User: The target is a phage head closure protein from Herbaspirillum.

Target sequence: MRAGKLNQRITIQSRSAANDSVGQRVLVWSEFARIWSDVRLQNGKGVVTAGREAGVIAGSMRIRPRSDLSSDMRILWGGQIFDIKAIVPFPDGMRDCMDLVVESGANNG

Starting minibinder sequence: QHYLNLPGVEILEVRRLSPDKFRIRFRTKGGEESFYVNAESEEDALRKFRRYGKRLPEDIRGDAFPNQ

The two are predicted to dock like this:
């Protein structure tokens, strides 16, 4: 199965430990990769729930196969931050792409 | 098994990989795939699988997750 149209640039970030000014270890986001993706997003149902949940942008980002991603990474795209909620990695030779299920934080859009 | 009642999907294995990460092997008309998700328990992982599987591309999903 082909990856479709990979025409959107996404930035994948990972968290690493660093020391703050008092020597305490803190987690810092840094660029892990910038890659091309087929981005398919839509608003989630939570937008219509009054007072409990604001707008959620969710969907999938399809990319070329790679084995170095994990679900504790995040994605910057379109001025927003997306959590990786699930990964459907490249199966052994079955297709030439993999899928990231993503969701932005509430109230981002 | 109660998680085998998802229409259009067969769950083949649910495995904890680390304290907060799970792998769900599943089969649809689109083939056999693995779904990696952060979760607190097997039940939490299956709930997230049902929720987030709806967002998978059609060629993976086939006719699974038919609530839409």
């Amino acid at each position: 199965m082909r990856a479709g149209k990979l025409n959107q640039r996404i930035t994948i970030q990972s968290r690493s430990a660093a020391n703050d000014s008092v020597g305490q270890r803190v987690l810092v986001w840094s660029e892990f990769a910038r890659i091309w993706s087929d981005v398919r997003l839509q608003n989630g149902k939570g937008v219509v729930t009054a007072g409990r949940e604001a707008g959620v942008i969710a969907g999938s980002m399809r990319i070329r196969p790679r084995s170095d991603l994990s679900s504790d990474m995040r994605i910057l795209w379109g001025g927003q931050i997306f959590d990786i909620k699930a990964i459907v990695p490249f199966p052994d030779g079955m297709r030439d792409c993999m899928d990231l299920v993503v969701e932005s934080g509430a109230n981002n859009g | 098994q109660h998680y085998l009642n998802l229409p259009g999907v067969e769950i083949l294995e649910v495995r904890r990989l680390s304290p907060d990460k799970f792998r769900i092997r599943f089969r649809t008309k689109g083939g056999e795939e693995s779904f990696y998700v952060n979760a607190e328990s097997e039940e939490d992982a299956l709930r997230k699988f049902r929720r987030y599987g709806k967002r998978l591309p059609e060629d993976i999903r086939g006719d699974a997750f038919p609530n839409q």

All the structures and binding effects discussed here are computed predictions, not measurements.

Is the binder mutation V37I likely to harm binding?

Reply: Yes, it is predicted to be very harmful. Val37, on the binder's third strand, only grazes the target's Lys85, yet with isoleucine no reliable complex emerges. There may be no room for the extra carbon, though so light a contact doesn't explain the loss. The starting sequence remains the working design.

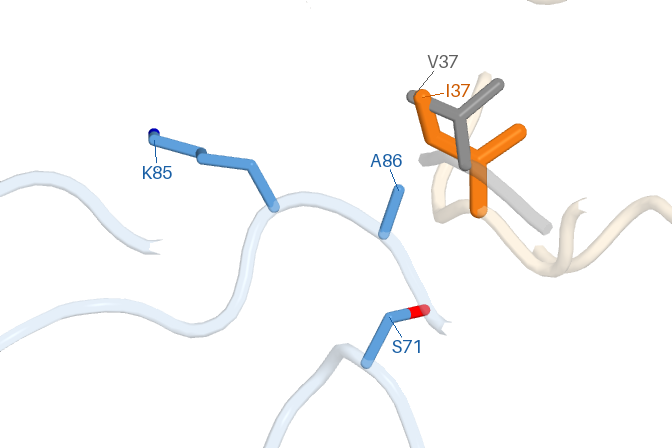
V37I near the target's Ser71, Lys85 and Ala86, with the old side chain gray, the new one orange and target residues blue. In every panel, a dashed line is a polar contact in that particular model; some don't hold up in repeat predictions, and the text doesn't count them.

User: With S34Q, would the binder hold the target more firmly?

Reply: No, less firmly, by prediction. Ser34, on the third strand, brushes the target's Ile87, Val88 and Pro89. Glutamine packs against Pro89, but the binder shifts and its Lys21 loses a salt bridge to the target's Asp72. The longer side chain may push the binder out of place. Ser34 stays.

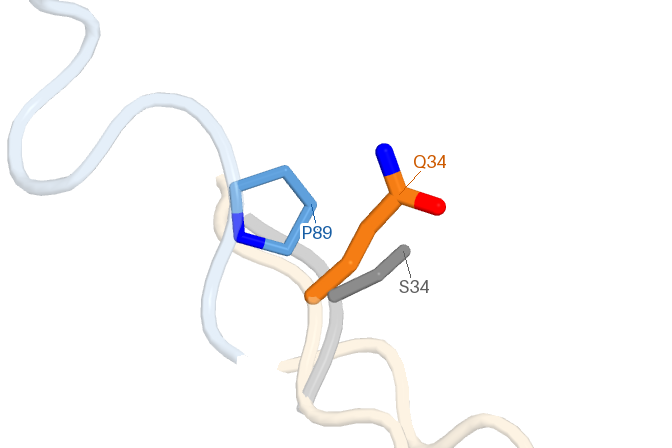
S34Q beside the target's Pro89.

User: How does Y36N alter the interaction?

Reply: The predicted interaction is greatly diminished. Tyr36, on the same strand, forms a backbone hydrogen bond with the target's Ile87 and lies against Ile87 and Pro89. The mutant finds no dependable docking position. Asparagine could make the same backbone bond, so the ring's cover over those nonpolar residues is probably what is missed. Tyr36 is kept.

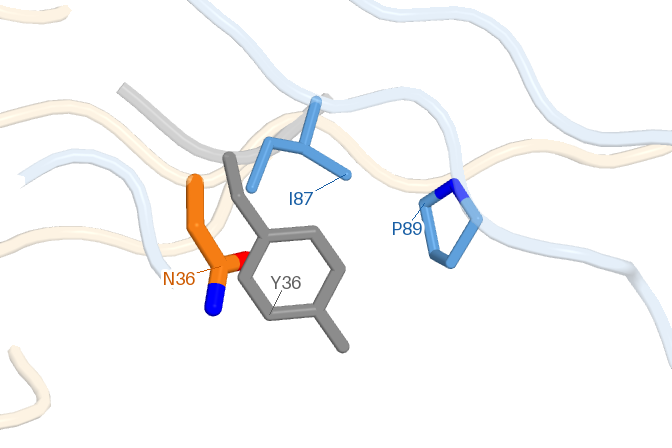
Y36N laid onto the earlier design's pose, with the target's Ile87 and Pro89.

User: Is Y52K likely to be harmful?

Reply: Yes, severely so in the prediction. Tyr52, in the binder's helix, rests against the target's Lys85, and with lysine the binder cannot be placed convincingly. The mutation removes a broad ring and brings a positive charge near another, and either could hurt. It is dropped.

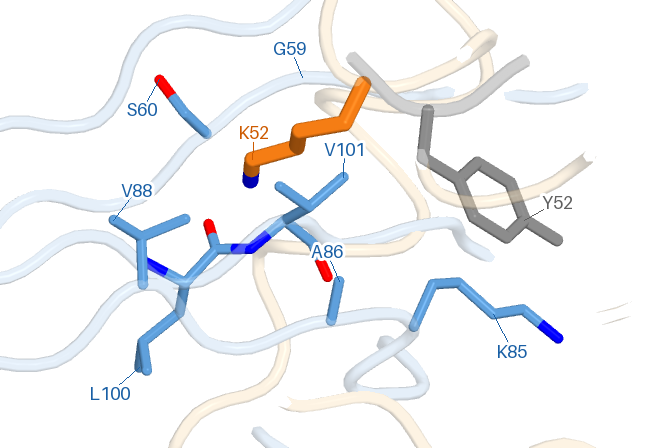
Y52K laid onto the earlier design's pose, near the target's Lys85, Ala86, Val88 and Val101.

User: Would F35M give a firmer hold?

Reply: Yes, the predicted hold is firmer. Methionine, like the phenylalanine it replaces on the third strand, packs against the target's Ala86 and Val88. The binder's Val37 and Tyr52 now reach Ala86 too, suggesting that a slimmer, flexible side chain lets its neighbours settle closer. This mutant becomes the working design.

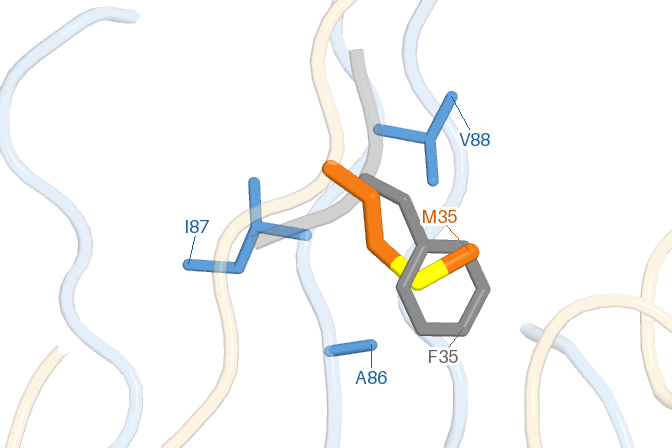
F35M with the target's Ala86, Ile87 and Val88.

User: What does S34P do to the interaction?

Reply: It is predicted to diminish it. Proline turns serine's light touch into packing against the target's Pro89 and Pro91. Next door, the binder's Glu33 gains contact with the target's Val88 and a salt bridge to Arg95, while leaving Pro91, the Asp92 backbone and the repulsive Asp92 charge. Proline lacks a backbone NH and fits strands poorly, which may outweigh those gains. As with glutamine, added packing here doesn't help, and Ser34 stays.

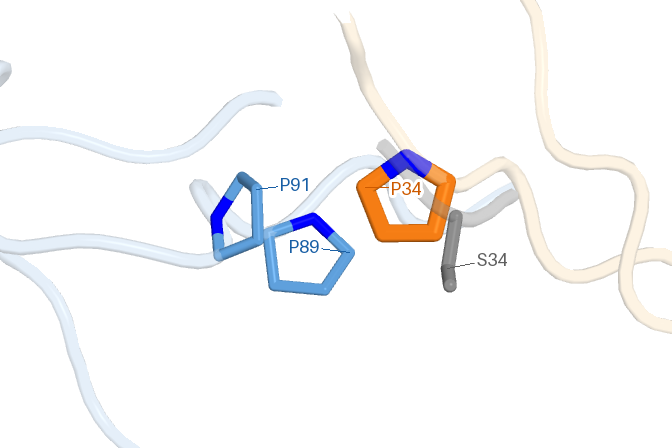
S34P with the target's Pro89 and Pro91.

User: Is R51K likely to harm binding?

Reply: No, it is predicted to be neutral. Arg51, in the helix, forms a salt bridge with the target's Glu103, whereas lysine pairs with the target's Glu53. Trading one acidic partner for another seems to cost little. The working design keeps Arg51.

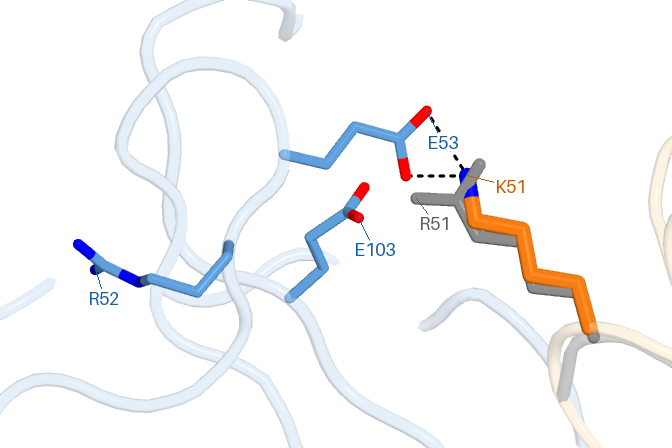
R51K with the target's Arg52, Glu53 and Glu103.

User: Would the binder grip more firmly with Y52N?

Reply: No, the predicted grip is far weaker. In the working design, Tyr52 spans the target's Lys85, Ala86 and Val101. Small, polar asparagine yields no credible complex. Since it is uncharged and fares as badly as lysine, losing the ring looks like the shared problem. Tyr52 remains.

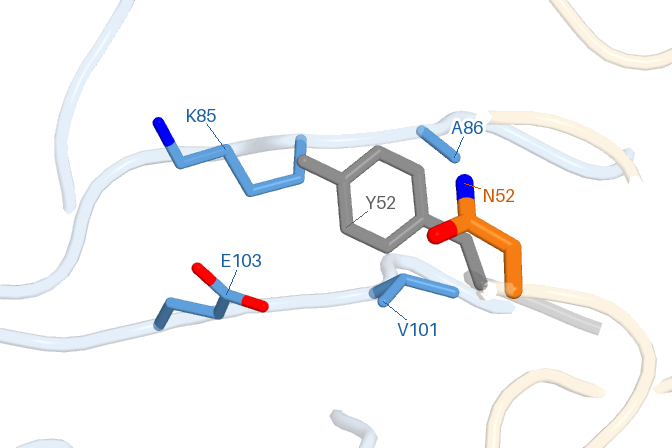
Y52N laid onto the earlier design's pose, with the target's Lys85, Ala86, Val101 and Glu103.

User: How does Y52W change the interaction?

Reply: The computed interaction is diminished, though less than with lysine or asparagine. Tryptophan keeps tyrosine's contacts with the target's Lys85, Ala86 and Val101. However, the binder's Arg55 comes away from the target's Gly59, and its Ile60 from Asp92. The site appears to suit a ring, but a larger one may displace nearby residues. Tyrosine stays.

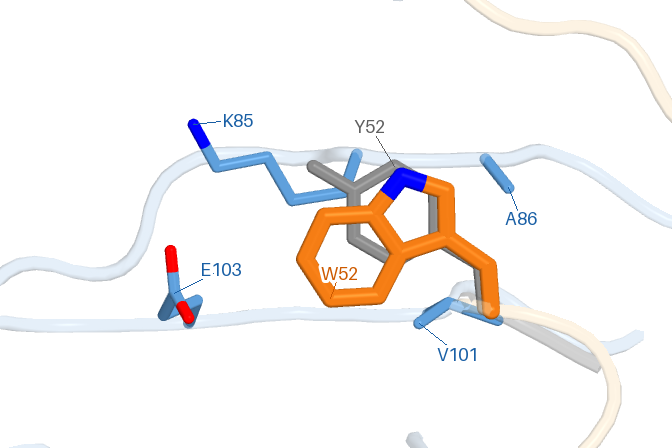
Y52W with the target's Lys85, Ala86, Val101 and Glu103.

User: Is K21I likely to hurt binding?

Reply: Yes, the predicted harm is large. Lys21, on the binder's second strand, makes a salt bridge with the target's Asp72. Isoleucine offers that acid neither a charge nor a hydrogen bond, and the binder no longer docks reliably. Lys21 is retained.

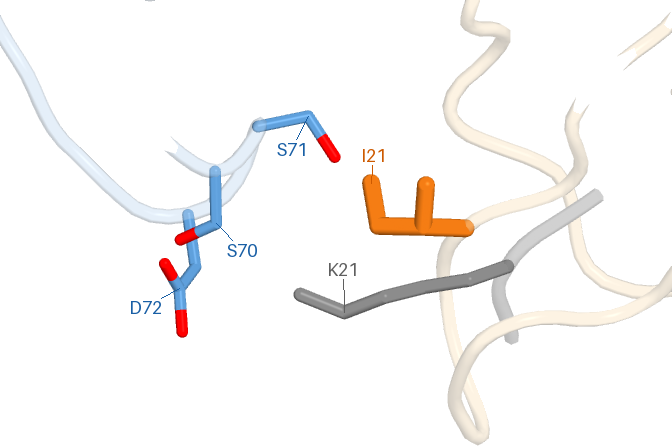
K21I laid onto the earlier design's pose, with the target's Ser70, Ser71 and Asp72.

User: With R55H, would the hold be firmer?

Reply: No, it is predicted to be about as firm as before. Arg55, in the helix, lies against the target's Ala58, Gly59 and Val101, and histidine does likewise. Covering this nonpolar patch may matter more than carrying a full positive charge. The working design is unchanged.

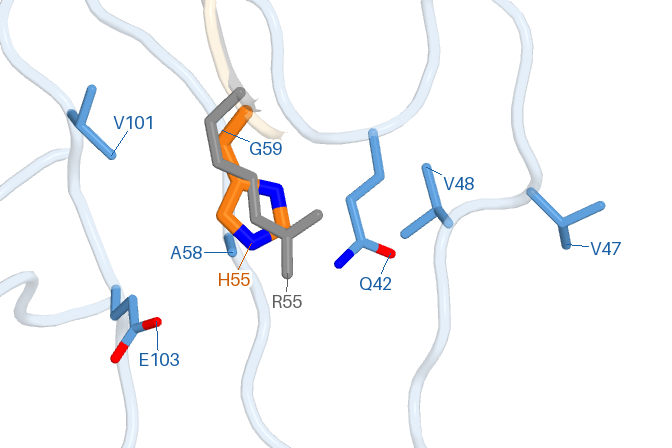
R55H near the target's Ala58, Gly59, Val101 and Glu103.

User: How does K21Q affect the interaction?

Reply: The modelled interaction is diminished. The salt bridge to the target's Asp72 disappears, and glutamine makes no lasting contact in its place. It does less damage than isoleucine, perhaps because a flexible polar side chain is easier to accommodate beside an acid. Lys21 stays.

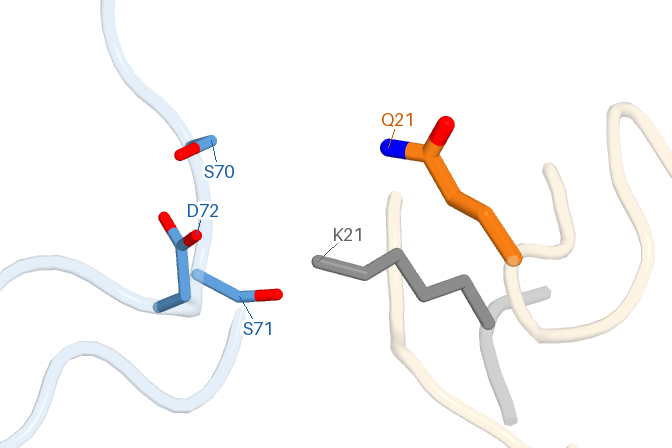
K21Q with the target's Ser70, Ser71 and Asp72.

User: Is I60V likely to be harmful?

Reply: No, it is predicted to be beneficial. Ile60, in the loop after the binder's helix, packs against the target's Pro91 and Asp92. The smaller valine touches the same residues, so the contacts don't explain the gain. The working design now carries F35M and I60V.

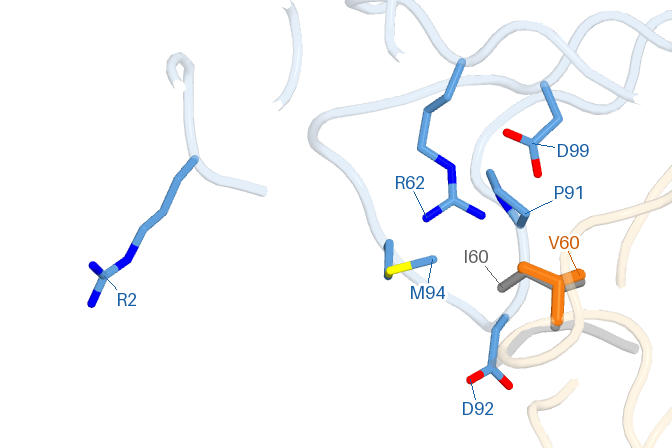
I60V near the target's Arg62, Pro91, Asp92 and Met94.

User: Would D59H make the binder hold on more firmly?

Reply: No, a looser hold is predicted. Asp59, in the same loop, forms a salt bridge with the target's Arg62. Histidine instead leans on the target's Asp92, and the binder's Pro57 loses contact with the target's Ser60. The charge pair probably helps hold this loop in position, and Asp59 is kept.

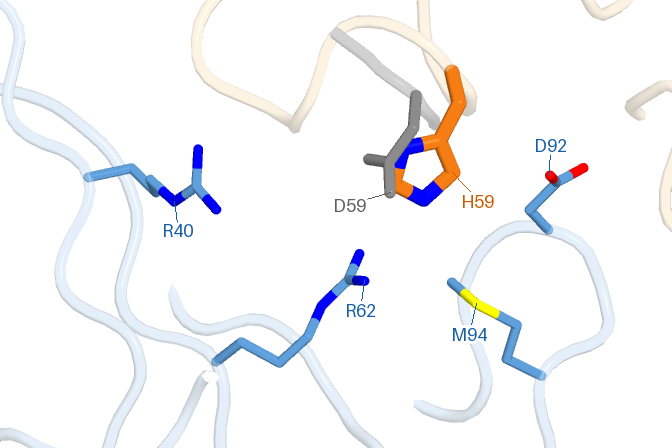
D59H with the target's Arg40, Arg62, Asp92 and Met94.

User: What does K21Y do to the interaction?

Reply: It is predicted to diminish it greatly. Tyrosine cannot replace the salt bridge to the target's Asp72, and no trustworthy complex results. Isoleucine, glutamine and tyrosine all remove the charge, and the bulkier, less polar choices fare worst, possibly because they also fit badly. Lys21 remains.

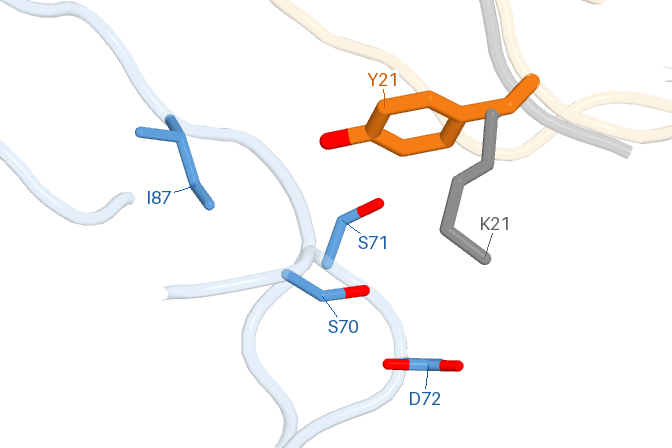
K21Y laid onto the earlier design's pose, with the target's Ser70, Ser71, Asp72 and Ile87.

User: Are E33A and R55L together likely to harm binding?

Reply: No, the pair is predicted to be beneficial. Glu33, on the third strand, touches the target's Pro91 and hydrogen-bonds to the Asp92 backbone, but sits near Asp92's like charge. Alanine removes that repulsion and packs against the target's Phe90 instead. In the helix, Leu55 gives up arginine's salt bridge to the target's Glu103, keeps Ala58, Gly59 and Val101, and adds Gln42.

Elsewhere, the binder's Ser34 gains a backbone hydrogen bond with the target's Pro89, its Gly30 backbone bonds to Arg95, and its Glu32 rests on Pro91. The binder's Leu56 and Val60 lose touch with the target's Val101 and Pro91, respectively. Better strand pairing and a nonpolar side chain on a nonpolar patch could both help, but neither mutation appears alone, so the credit can't be divided. Both join the working design.

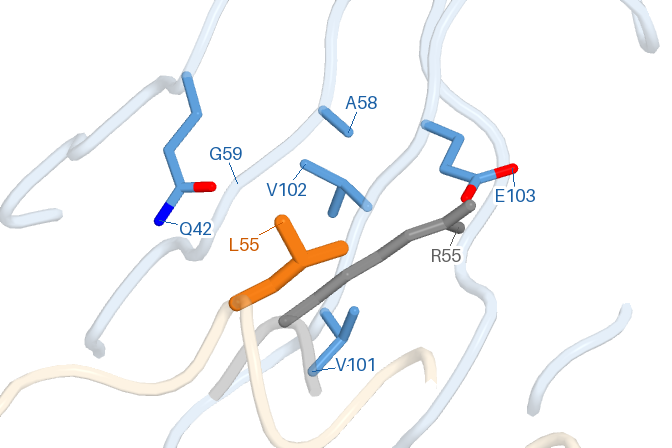
R55L near the target's Gln42, Ala58, Gly59, Val101 and Glu103.

User: Would N38Q give a firmer hold?

Reply: No, the predicted hold is about the same. Asn38, on the third strand, hydrogen-bonds to the target's Ser71, and the longer glutamine offers the same amide and keeps the bond. Asn38 stays.

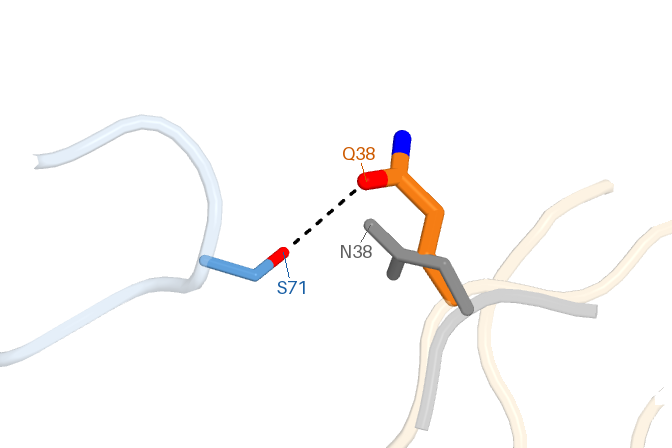
N38Q with the target's Ser71.

User: Which design comes out best, and what does this target want from a binder?

Reply: The best carries E33A, F35M, R55L and I60V. It is predicted to bind far better than the start, with a confidently modelled interface.

Final sequence: QHYLNLPGVEILEVRRLSPDKFRIRFRTKGGEASMYVNAESEEDALRKFRRYGKLLPEDVRGDAFPNQ

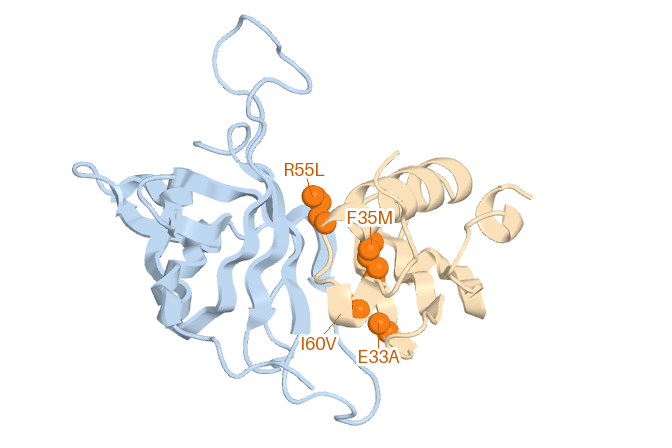
The whole final complex, with the target pale blue, the binder pale orange and side chains that differ from the start as orange spheres.

The predictions favor a binder strand that pairs its backbone with the target's Ile87 and Pro89, here through Tyr36 and Ser34. Along that strand they favor small serine at 34, methionine over phenylalanine against the target's Ala86 and Val88, a tyrosine ring at 36, valine over isoleucine at 37, and either amide at 38.

In the binder's helix, they favor Tyr52 across the target's Lys85, Ala86 and Val101. Position 51 accepts arginine or lysine. Leucine at 55 is favored together with alanine at 33, and valine beats isoleucine at loop position 60. The charge pairs to preserve are the binder's Lys21 with the target's Asp72 and the binder's Asp59 with the target's Arg62.

The predictions disfavor breaking those pairs, removing the rings at 36 or 52, enlarging 37 or 52, and placing glutamine or proline at 34.